# Shaping a nanobody against a bacterial PC4-like protein

How does one small protein hold a surface that mixes exposed nonpolar groups with long, charged side chains? That is the problem posed by this site on the transcriptional coactivator p15 (PC4) C-terminal domain-containing protein of Desulfobacca acetoxidans. Its strands present phenylalanines beside arginines, while its loops place leucine and proline among lysines.

Target sequence, possibly a single domain: MVKDHDIQVGEVVKSARQTLRFSLRIFKGTKFIDIRTFSPLTEGGEPKPTAKGVSVPPHLWPEFRKVLARVDKALCEQKWLDEEDLCGDEG

Starting nanobody: QVQLQESGGGLVQAGGSLRLSCAASGQTSSTFAMGWFRQAPGKEREFVALIMFIPGGTYYADSVQGRFTISRDNAETTVYLQMNSLKPEDTAVYYCAALTDDEDNPDDFPIYWGQGTQVTVSS

Folding the sequences together gives this model.
Amino acid sequence: MVKDHDIQVGEVVKSARQTLRFSLRIFKGTKFIDIRTFSPLTEGGEPKPTAKGVSVPPHLWPEFRKVLARVDKALCEQKWLDEEDLCGDEG
Amino acid sequence: QVQLQESGGGLVQAGGSLRLSCAASGQTSSTFAMGWFRQAPGKEREFVALIMFIPGGTYYADSVQGRFTISRDNAETTVYLQMNSLKPEDTAVYYCAALTDDEDNPDDFPIYWGQGTQVTVSS
């Protein structure tokens, strides 16, 4: 029986109190990538998962990455971002 | 509005066990997690355990890991905290918490609290 598992991969800071956490999880035998807002439940407490997030099956991750690249391109075209490392790609 | 009712607290000798229960009622459809906090006299309320309903998962404070187990009754909105190998340091009022999703304020996660149940661990 596969044990539940939670490997924190990284975080993006959303605000003073909240982060967007990327994790590799196994829960009741199911593997998924979890991308989720974490927030303290009480003042000064350790951040805990909230309802705001998505779970991605691992087999969909390659396509997910391709769509993220299209988001990069769209952000540059709309001029919401102006970062050279995102918008300067010669590919 | 979520109402929470704790039960199962009491006096127990060190090394003993207790099982706390928390029944949720009212408007429970927005509840995505339930858990337990505790507060000893003169201290701030501290996290003990959390069970996420979706996508699932259990989380524990380091001080109780391996001794306490949070679980949920699949048929009802009731969660349990099985507390084993109790120590005098576990003495506190234990509060059940329900974490809810606020559709109108998506960055807010209102917490509903029970009235608390006293756990006393004598040496």
């Amino acid at each position: 029986m596969v044990k539940d598992h939670d490997i924190q991969v990284g975080e993006v800071v959303k605000s003073a109190r909240q982060t967007l956490r990327f994790s590799l999880r196994i829960f009741k035998g199911t593997k998924f990538i979890d991308i989720r807002t974490f927030s303290p439940l009480t003042e000064g407490g350790e951040p805990k998962p909230t309802a705001k997030g998505v779970s991605v099956p691992p087999h969909l991750w390659p396509e997910f990455r391709k769509v993220l690249a299209r988001v990069d391109k769209a952000l540059c075209e709309q001029k919401w971002l102006d970062e050279e490392d995102l918008c300067g790609d010669e590919g | 509005q979520v109402q929470l009712q704790e039960s199962g607290g009491g006096l127990v000798q060190a090394g003993g066990s207790l099982r706390l229960s928390c029944a949720a009622s009212g408007q429970t459809s927005s509840t995505f997690a339930m858990g337990w906090f505790r507060q000893a006299p003169g201290k701030e309320r501290e996290f003990v355990a959390l069970i996420m309903f979706i996508p699932g998962g259990t989380y524990y404070a380091d001080s109780v890991q391996g001794r306490f187990t949070i679980s949920r009754d699949n048929a009802e909105t009731t969660v349990y905290l099985q507390m084993n190998s109790l120590k005098p340091e576990d003495t506190a009022v234990y509060y059940c918490a329900a974490l809810t999703d606020d559709e109108d304020n998506p960055d807010d996660f209102p917490i509903y609290w029970g009235q608390g149940t006293q756990v006393t661990v004598s040496s």

All structures here are computed models, and the binding outcomes are predictions drawn from them, not measurements. Numbering runs sequentially along each chain, without an antibody scheme. Every replacement is in the nanobody, and each variant is compared with the reference, the best design so far.

## Variant 1

Problem: Met52 in CDR2 rests on target Pro49, while Thr100 in CDR3 has no steady partner. What does Met52→Leu/Thr100→Ser do?

Solution: The pair is predicted to impair binding. No reliable pose emerges, and neither replacement can be blamed individually.

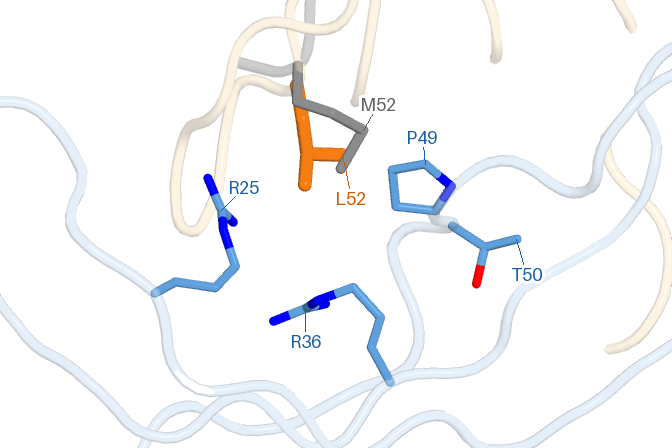
Met52→Leu near target Pro49 and Thr50, with old side chains gray, new ones orange and target residues blue. In every panel, a dashed line is a polar contact in that particular model; the text counts only contacts that most of the models share.

## Variant 2

Problem: Leu99 in CDR3 lies against target Leu41. How does the more flexible chain of Leu99→Met fare?

Solution: It is predicted to be tolerated, without gain, so the reference stays. Methionine keeps the contact, and binder Leu50 reaches target Lys48. One nonpolar chain apparently substitutes for another.

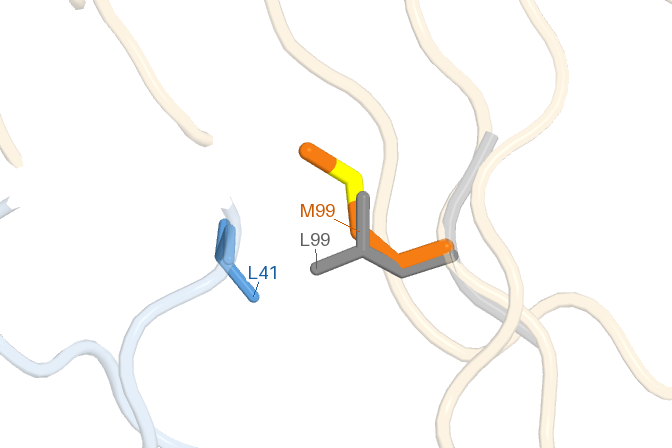
Leu99→Met beside target Leu41.

## Variant 3

Problem: Phe32 in CDR1 covers target Thr50 and Ala51. What follows from Phe32→Leu?

Solution: Predicted affinity is lower, and the pose becomes uncertain. Leucine is still hydrophobic, so the missing ingredient may be the ring's broad, flat face.

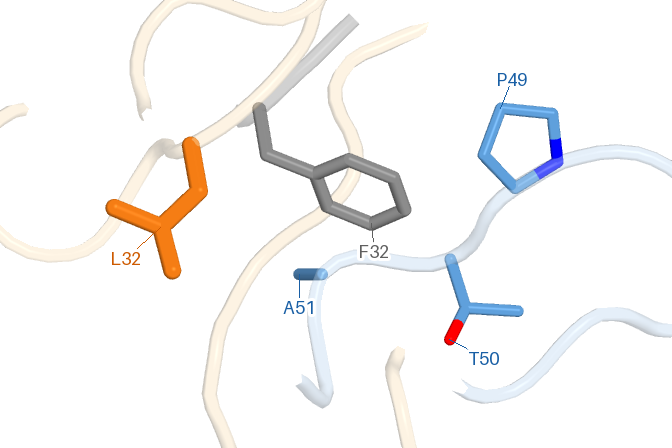
Phe32→Leu beside target Pro49, Thr50 and Ala51.

## Variant 4

Problem: Met52 contacts target Pro49, and Asp107 in CDR3 has a backbone hydrogen bond with target Gln18. What about Met52→Phe/Asp107→Ser?

Solution: This is computed to be highly unfavorable, with no dependable pose. A rigid ring could crowd the proline, or serine could reshape CDR3.

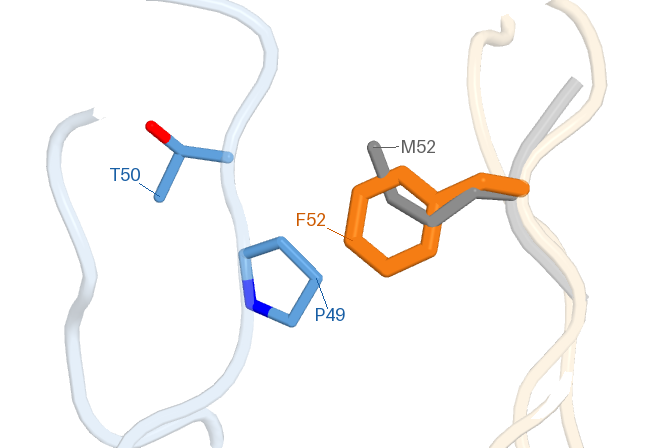
Met52→Phe, laid onto the reference pose, near target Pro49 and Thr50.

## Variant 5

Problem: Gly57 in CDR2 grazes target Arg25 and Phe27, while Phe109 in CDR3 leans on target Thr50 and Lys52. How does Gly57→Asn/Phe109→Ser compare?

Solution: The modelled interface deteriorates sharply and the pose is unresolved. Serine gives up a large packing surface and asparagine restricts the backbone; either could matter.

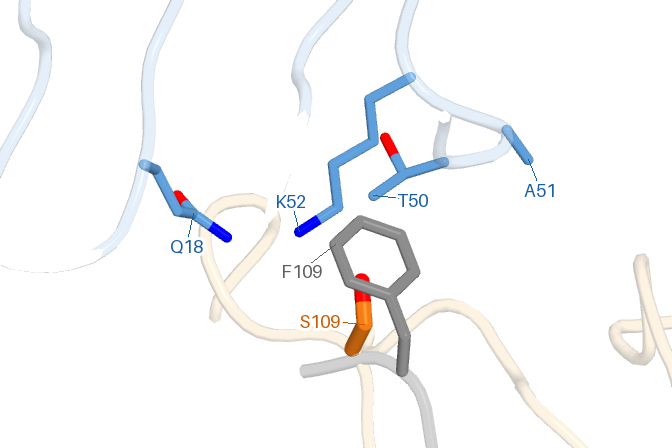
Phe109→Ser near target Gln18, Thr50, Ala51 and Lys52.

## Variant 6

Problem: Leu99 meets target Leu41. What happens when Leu99→Val shortens it?

Solution: The replacement is predicted to be advantageous, and this variant becomes the reference. Valine still touches Leu41, and binder Leu50 now joins it. The compact side chain may let the target's leucine settle among several partners.

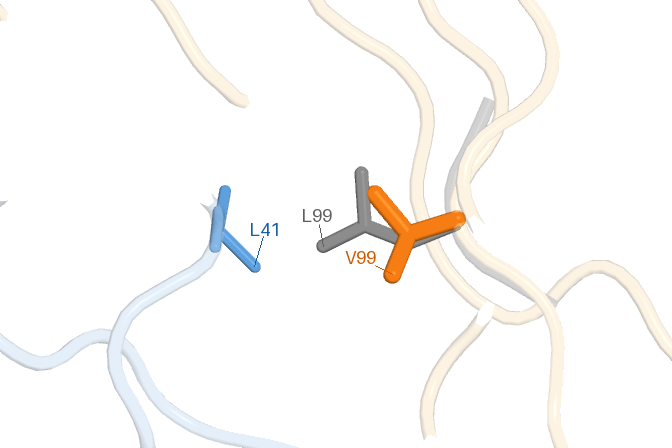
Leu99→Val beside target Leu41.

## Variant 7

Problem: Thr58 in CDR2 makes no lasting target contact. What does the ring of Thr58→Tyr bring?

Solution: On this reference, predicted affinity is much lower. The model finds no convincing pose, and the contacts offer no explanation.

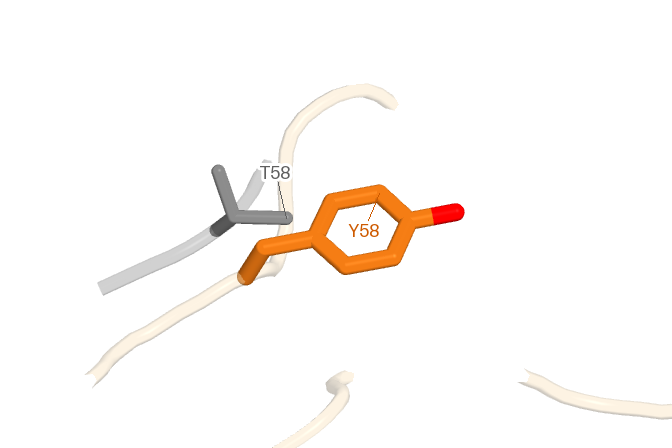
Thr58→Tyr, with no target residue close enough to draw.

## Variant 8

Problem: Binder Phe32 covers target Thr50 and Ala51, and Leu50 in CDR2 touches target Leu41 and Lys48. How do the charges of Phe32→Lys/Leu50→Asp fare?

Solution: They are predicted to be severely damaging, leaving no trustworthy pose. Aspartate might seem a partner for Lys48, but burying charge beside Leu41 is probably costly. The lost ring is an equally plausible cause.

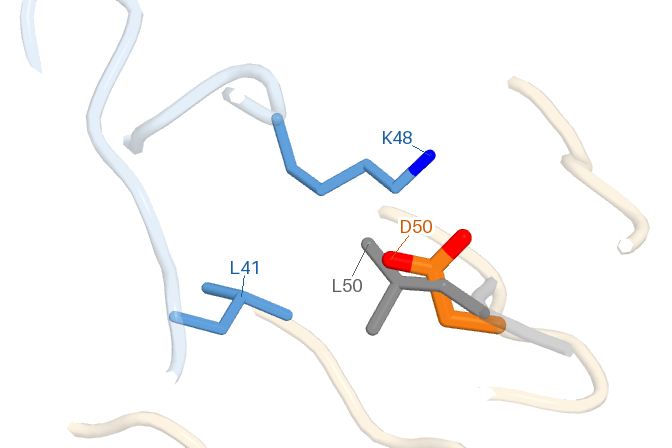
Leu50→Asp, laid onto the reference pose, near target Leu41 and Lys48.

## Variant 9

Problem: Pro55 in CDR2 sits on target Phe32 and Arg36, and Gly57 skims target Arg25 and Phe27. What comes of Pro55→His/Gly57→Tyr?

Solution: The pair is predicted to impair binding greatly, and placement is uncertain. Proline and glycine each favor distinctive backbone shapes, so replacing both may distort the loop tip.

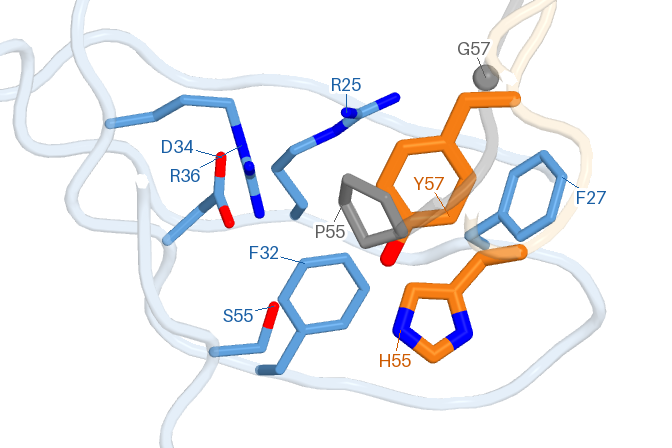
Pro55→His/Gly57→Tyr facing target Arg25, Phe27, Phe32 and Arg36.

## Variant 10

Problem: The backbone of Gly56 in CDR2 hydrogen-bonds to target Arg25. What does Gly56→Ser change?

Solution: The modelled interface deteriorates. Serine touches target Phe27, but the hydrogen bond disappears and binder Pro55 leaves target Phe32. Even a small side chain seems to shift this turn.

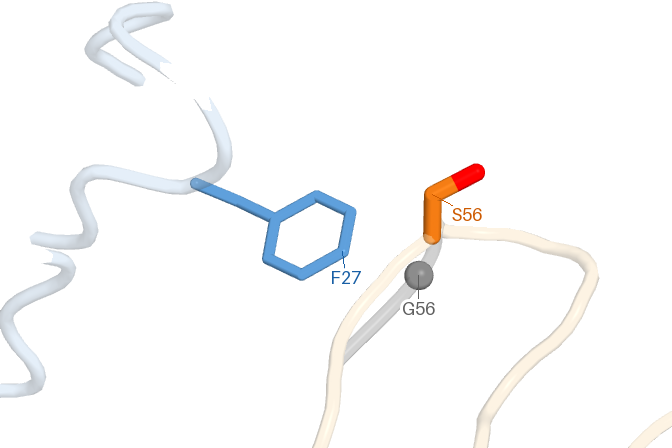
Gly56→Ser beside target Phe27.

## Variant 11

Problem: Pro55 rests on target Phe32 and Arg36, with Gly57 just reaching target Arg25 and Phe27. What about the small nonpolar pair Pro55→Val/Gly57→Ala?

Solution: Predicted affinity is far lower, with no settled pose. Since modest side chains fare as poorly as rings, backbone geometry probably matters more than bulk.

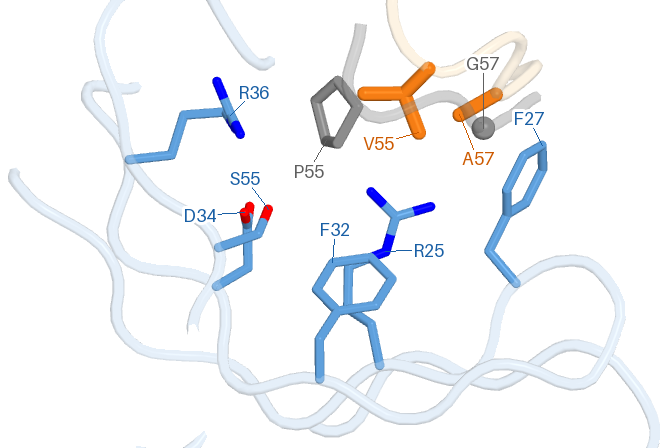
Pro55→Val/Gly57→Ala facing target Arg25, Phe27, Phe32 and Arg36.

## Variant 12

Problem: Gly56 bonds to target Arg25, and Gly57 brushes that arginine and target Phe27. How does Gly56→Val/Gly57→Leu perform?

Solution: It is computed to be strongly unfavorable, and no credible pose results. Branched side chains probably resist the turn that glycines allow, despite the nonpolar surface nearby.

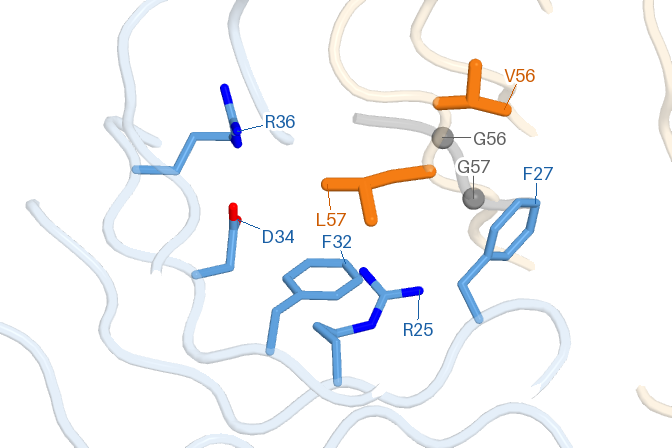
Gly56→Val/Gly57→Leu facing target Arg25, Phe27, Phe32 and Arg36.

## Variant 13

Problem: Pro106 in CDR3 only grazes target Lys52. What is the effect of Pro106→Gln?

Solution: Predicted affinity is essentially unchanged, and the reference stays. Glutamine lies against Lys52, but this probably peripheral contact seems to add little.

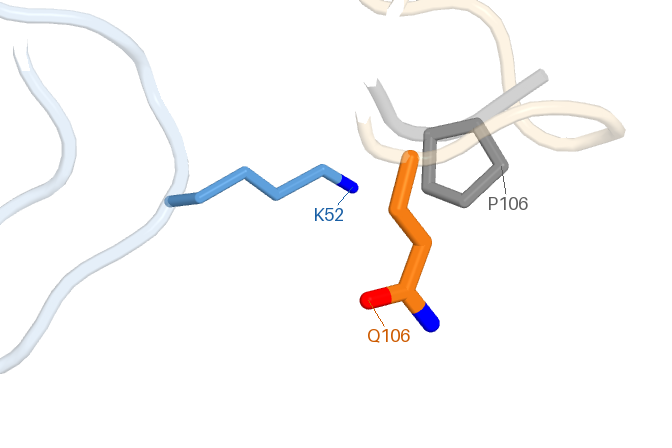
Pro106→Gln beside target Lys52.

## Variant 14

Problem: Binder Phe32 covers target Thr50 and Ala51, while Ile54 in CDR2 scarcely reaches target Arg36. What does Phe32→Tyr/Ile54→Asp do?

Solution: The modelled interface improves, making this the reference. Tyrosine keeps both contacts, and framework Phe47 gains target Leu41. Asp54 has no steady partner, so a salt bridge to Arg36 is not the evident explanation. Both replacements may suit partly exposed positions, but their contributions cannot be separated.

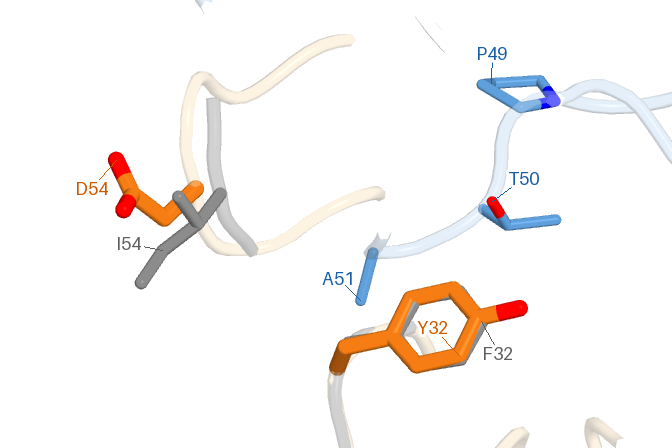
Phe32→Tyr/Ile54→Asp, with target Pro49, Thr50 and Ala51.

## Variant 15

Problem: Asp101 in CDR3 forms a salt bridge with target Lys52, and Phe109 presses on that lysine and target Thr50. What follows from Asp101→Tyr/Phe109→Met?

Solution: The pair is predicted to be very damaging. Tyrosine merely brushes target Ala51, and methionine retains only Thr50. Binder Asp107 takes over the salt bridge but releases target Gln18. Binder Tyr59 gains a hydrogen bond to target Arg25, while binder Phe47 and Leu50 lose target Leu41 and Lys48, respectively. The new polar contacts apparently cannot repay these losses.

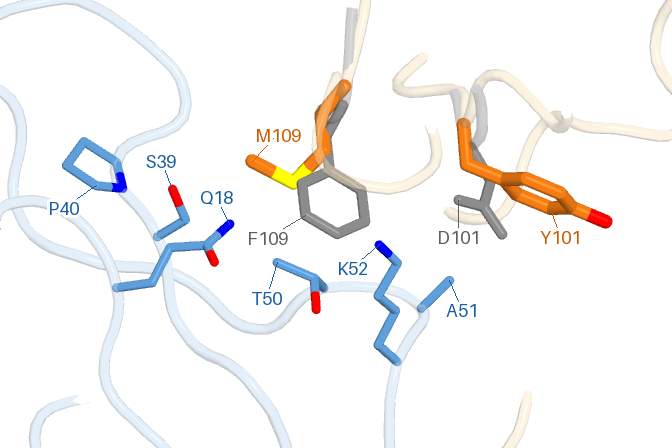
Asp101→Tyr/Phe109→Met near target Gln18, Thr50, Ala51 and Lys52.

## Variant 16

Problem: Tyr32 covers target Thr50 and Ala51, and Tyr59 in CDR2 lies on target Pro49. How does Tyr32→Leu/Tyr59→Glu compare?

Solution: The modelled interface deteriorates badly, without a reliable pose. Two rings leave the same target loop, and glutamate is probably a poor partner for proline.

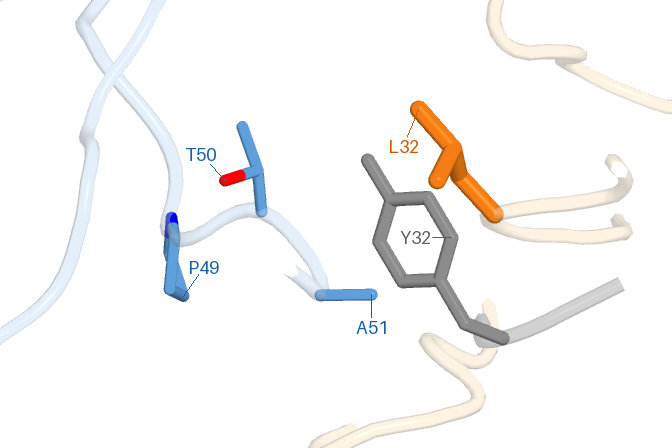
Tyr32→Leu beside target Pro49, Thr50 and Ala51.

## Variant 17

Problem: Met52 now touches target Pro49 and Thr50, and Thr58 grazes target Phe27. What does Met52→Leu/Thr58→Tyr give?

Solution: The pair is predicted to improve binding and becomes the reference. Leucine keeps Pro49, Tyr58 packs against Phe27, and binder Phe109 adds target Ser39. Both replacements appeared in unfavorable variants earlier, so context matters. Leu52, or the Tyr32 and Asp54 acquired since, may help position the new ring.

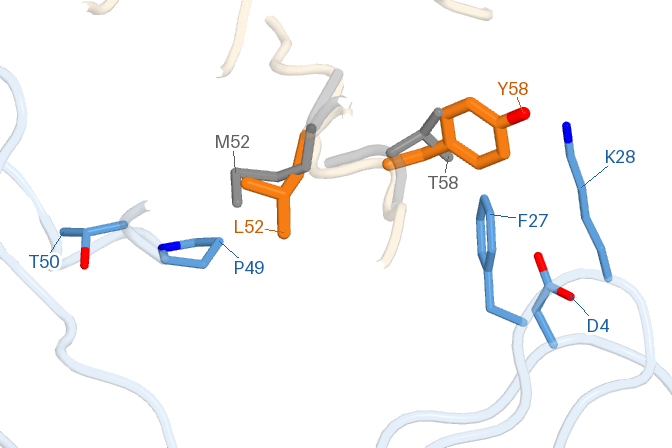
Met52→Leu/Thr58→Tyr near target Phe27, Lys28, Pro49 and Thr50.

## What this target wants

The best design is variant 17, carrying Phe32→Tyr/Met52→Leu/Ile54→Asp/Thr58→Tyr/Leu99→Val. Its predicted binding is much better than the starting nanobody's, although the modelled interface is only moderately confident.

Final nanobody: QVQLQESGGGLVQAGGSLRLSCAASGQTSSTYAMGWFRQAPGKEREFVALILFDPGGYYYADSVQGRFTISRDNAETTVYLQMNSLKPEDTAVYYCAAVTDDEDNPDDFPIYWGQGTQVTVSS

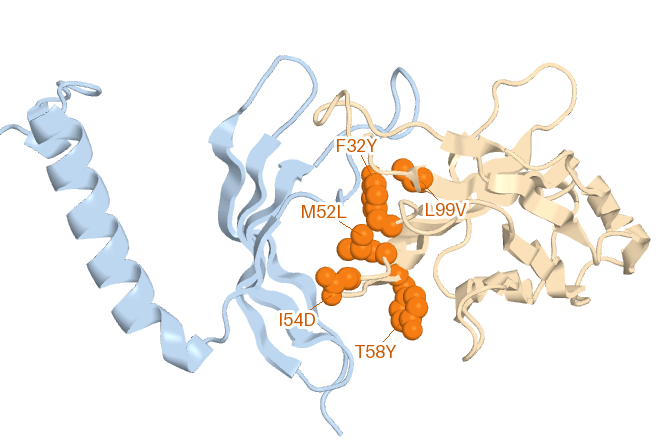
The final complex, target pale blue and nanobody pale orange, with side chains that differ from the start as orange spheres.

The predictions favor a nonpolar pocket around target Leu41, built from binder Phe37, Phe47, Leu50, Ile111 and a compact Val99. Along target Pro49 to Lys52, they favor rings at binder positions 32, 59 and 109, with Asp101 pairing with the lysine. Binder Asp107 supplies the backbone bond to target Gln18. Leu52 on target Pro49 and Tyr58 on target Phe27 are favored together, in the final context.

Against the target's strands, the models prefer the binder's Pro55, Gly56 and Gly57 turn intact, although only Gly56 is tested alone. They argue against altering that turn, removing the interface rings or putting charge into the Leu41 pocket, and an added contact does not by itself mean higher predicted affinity.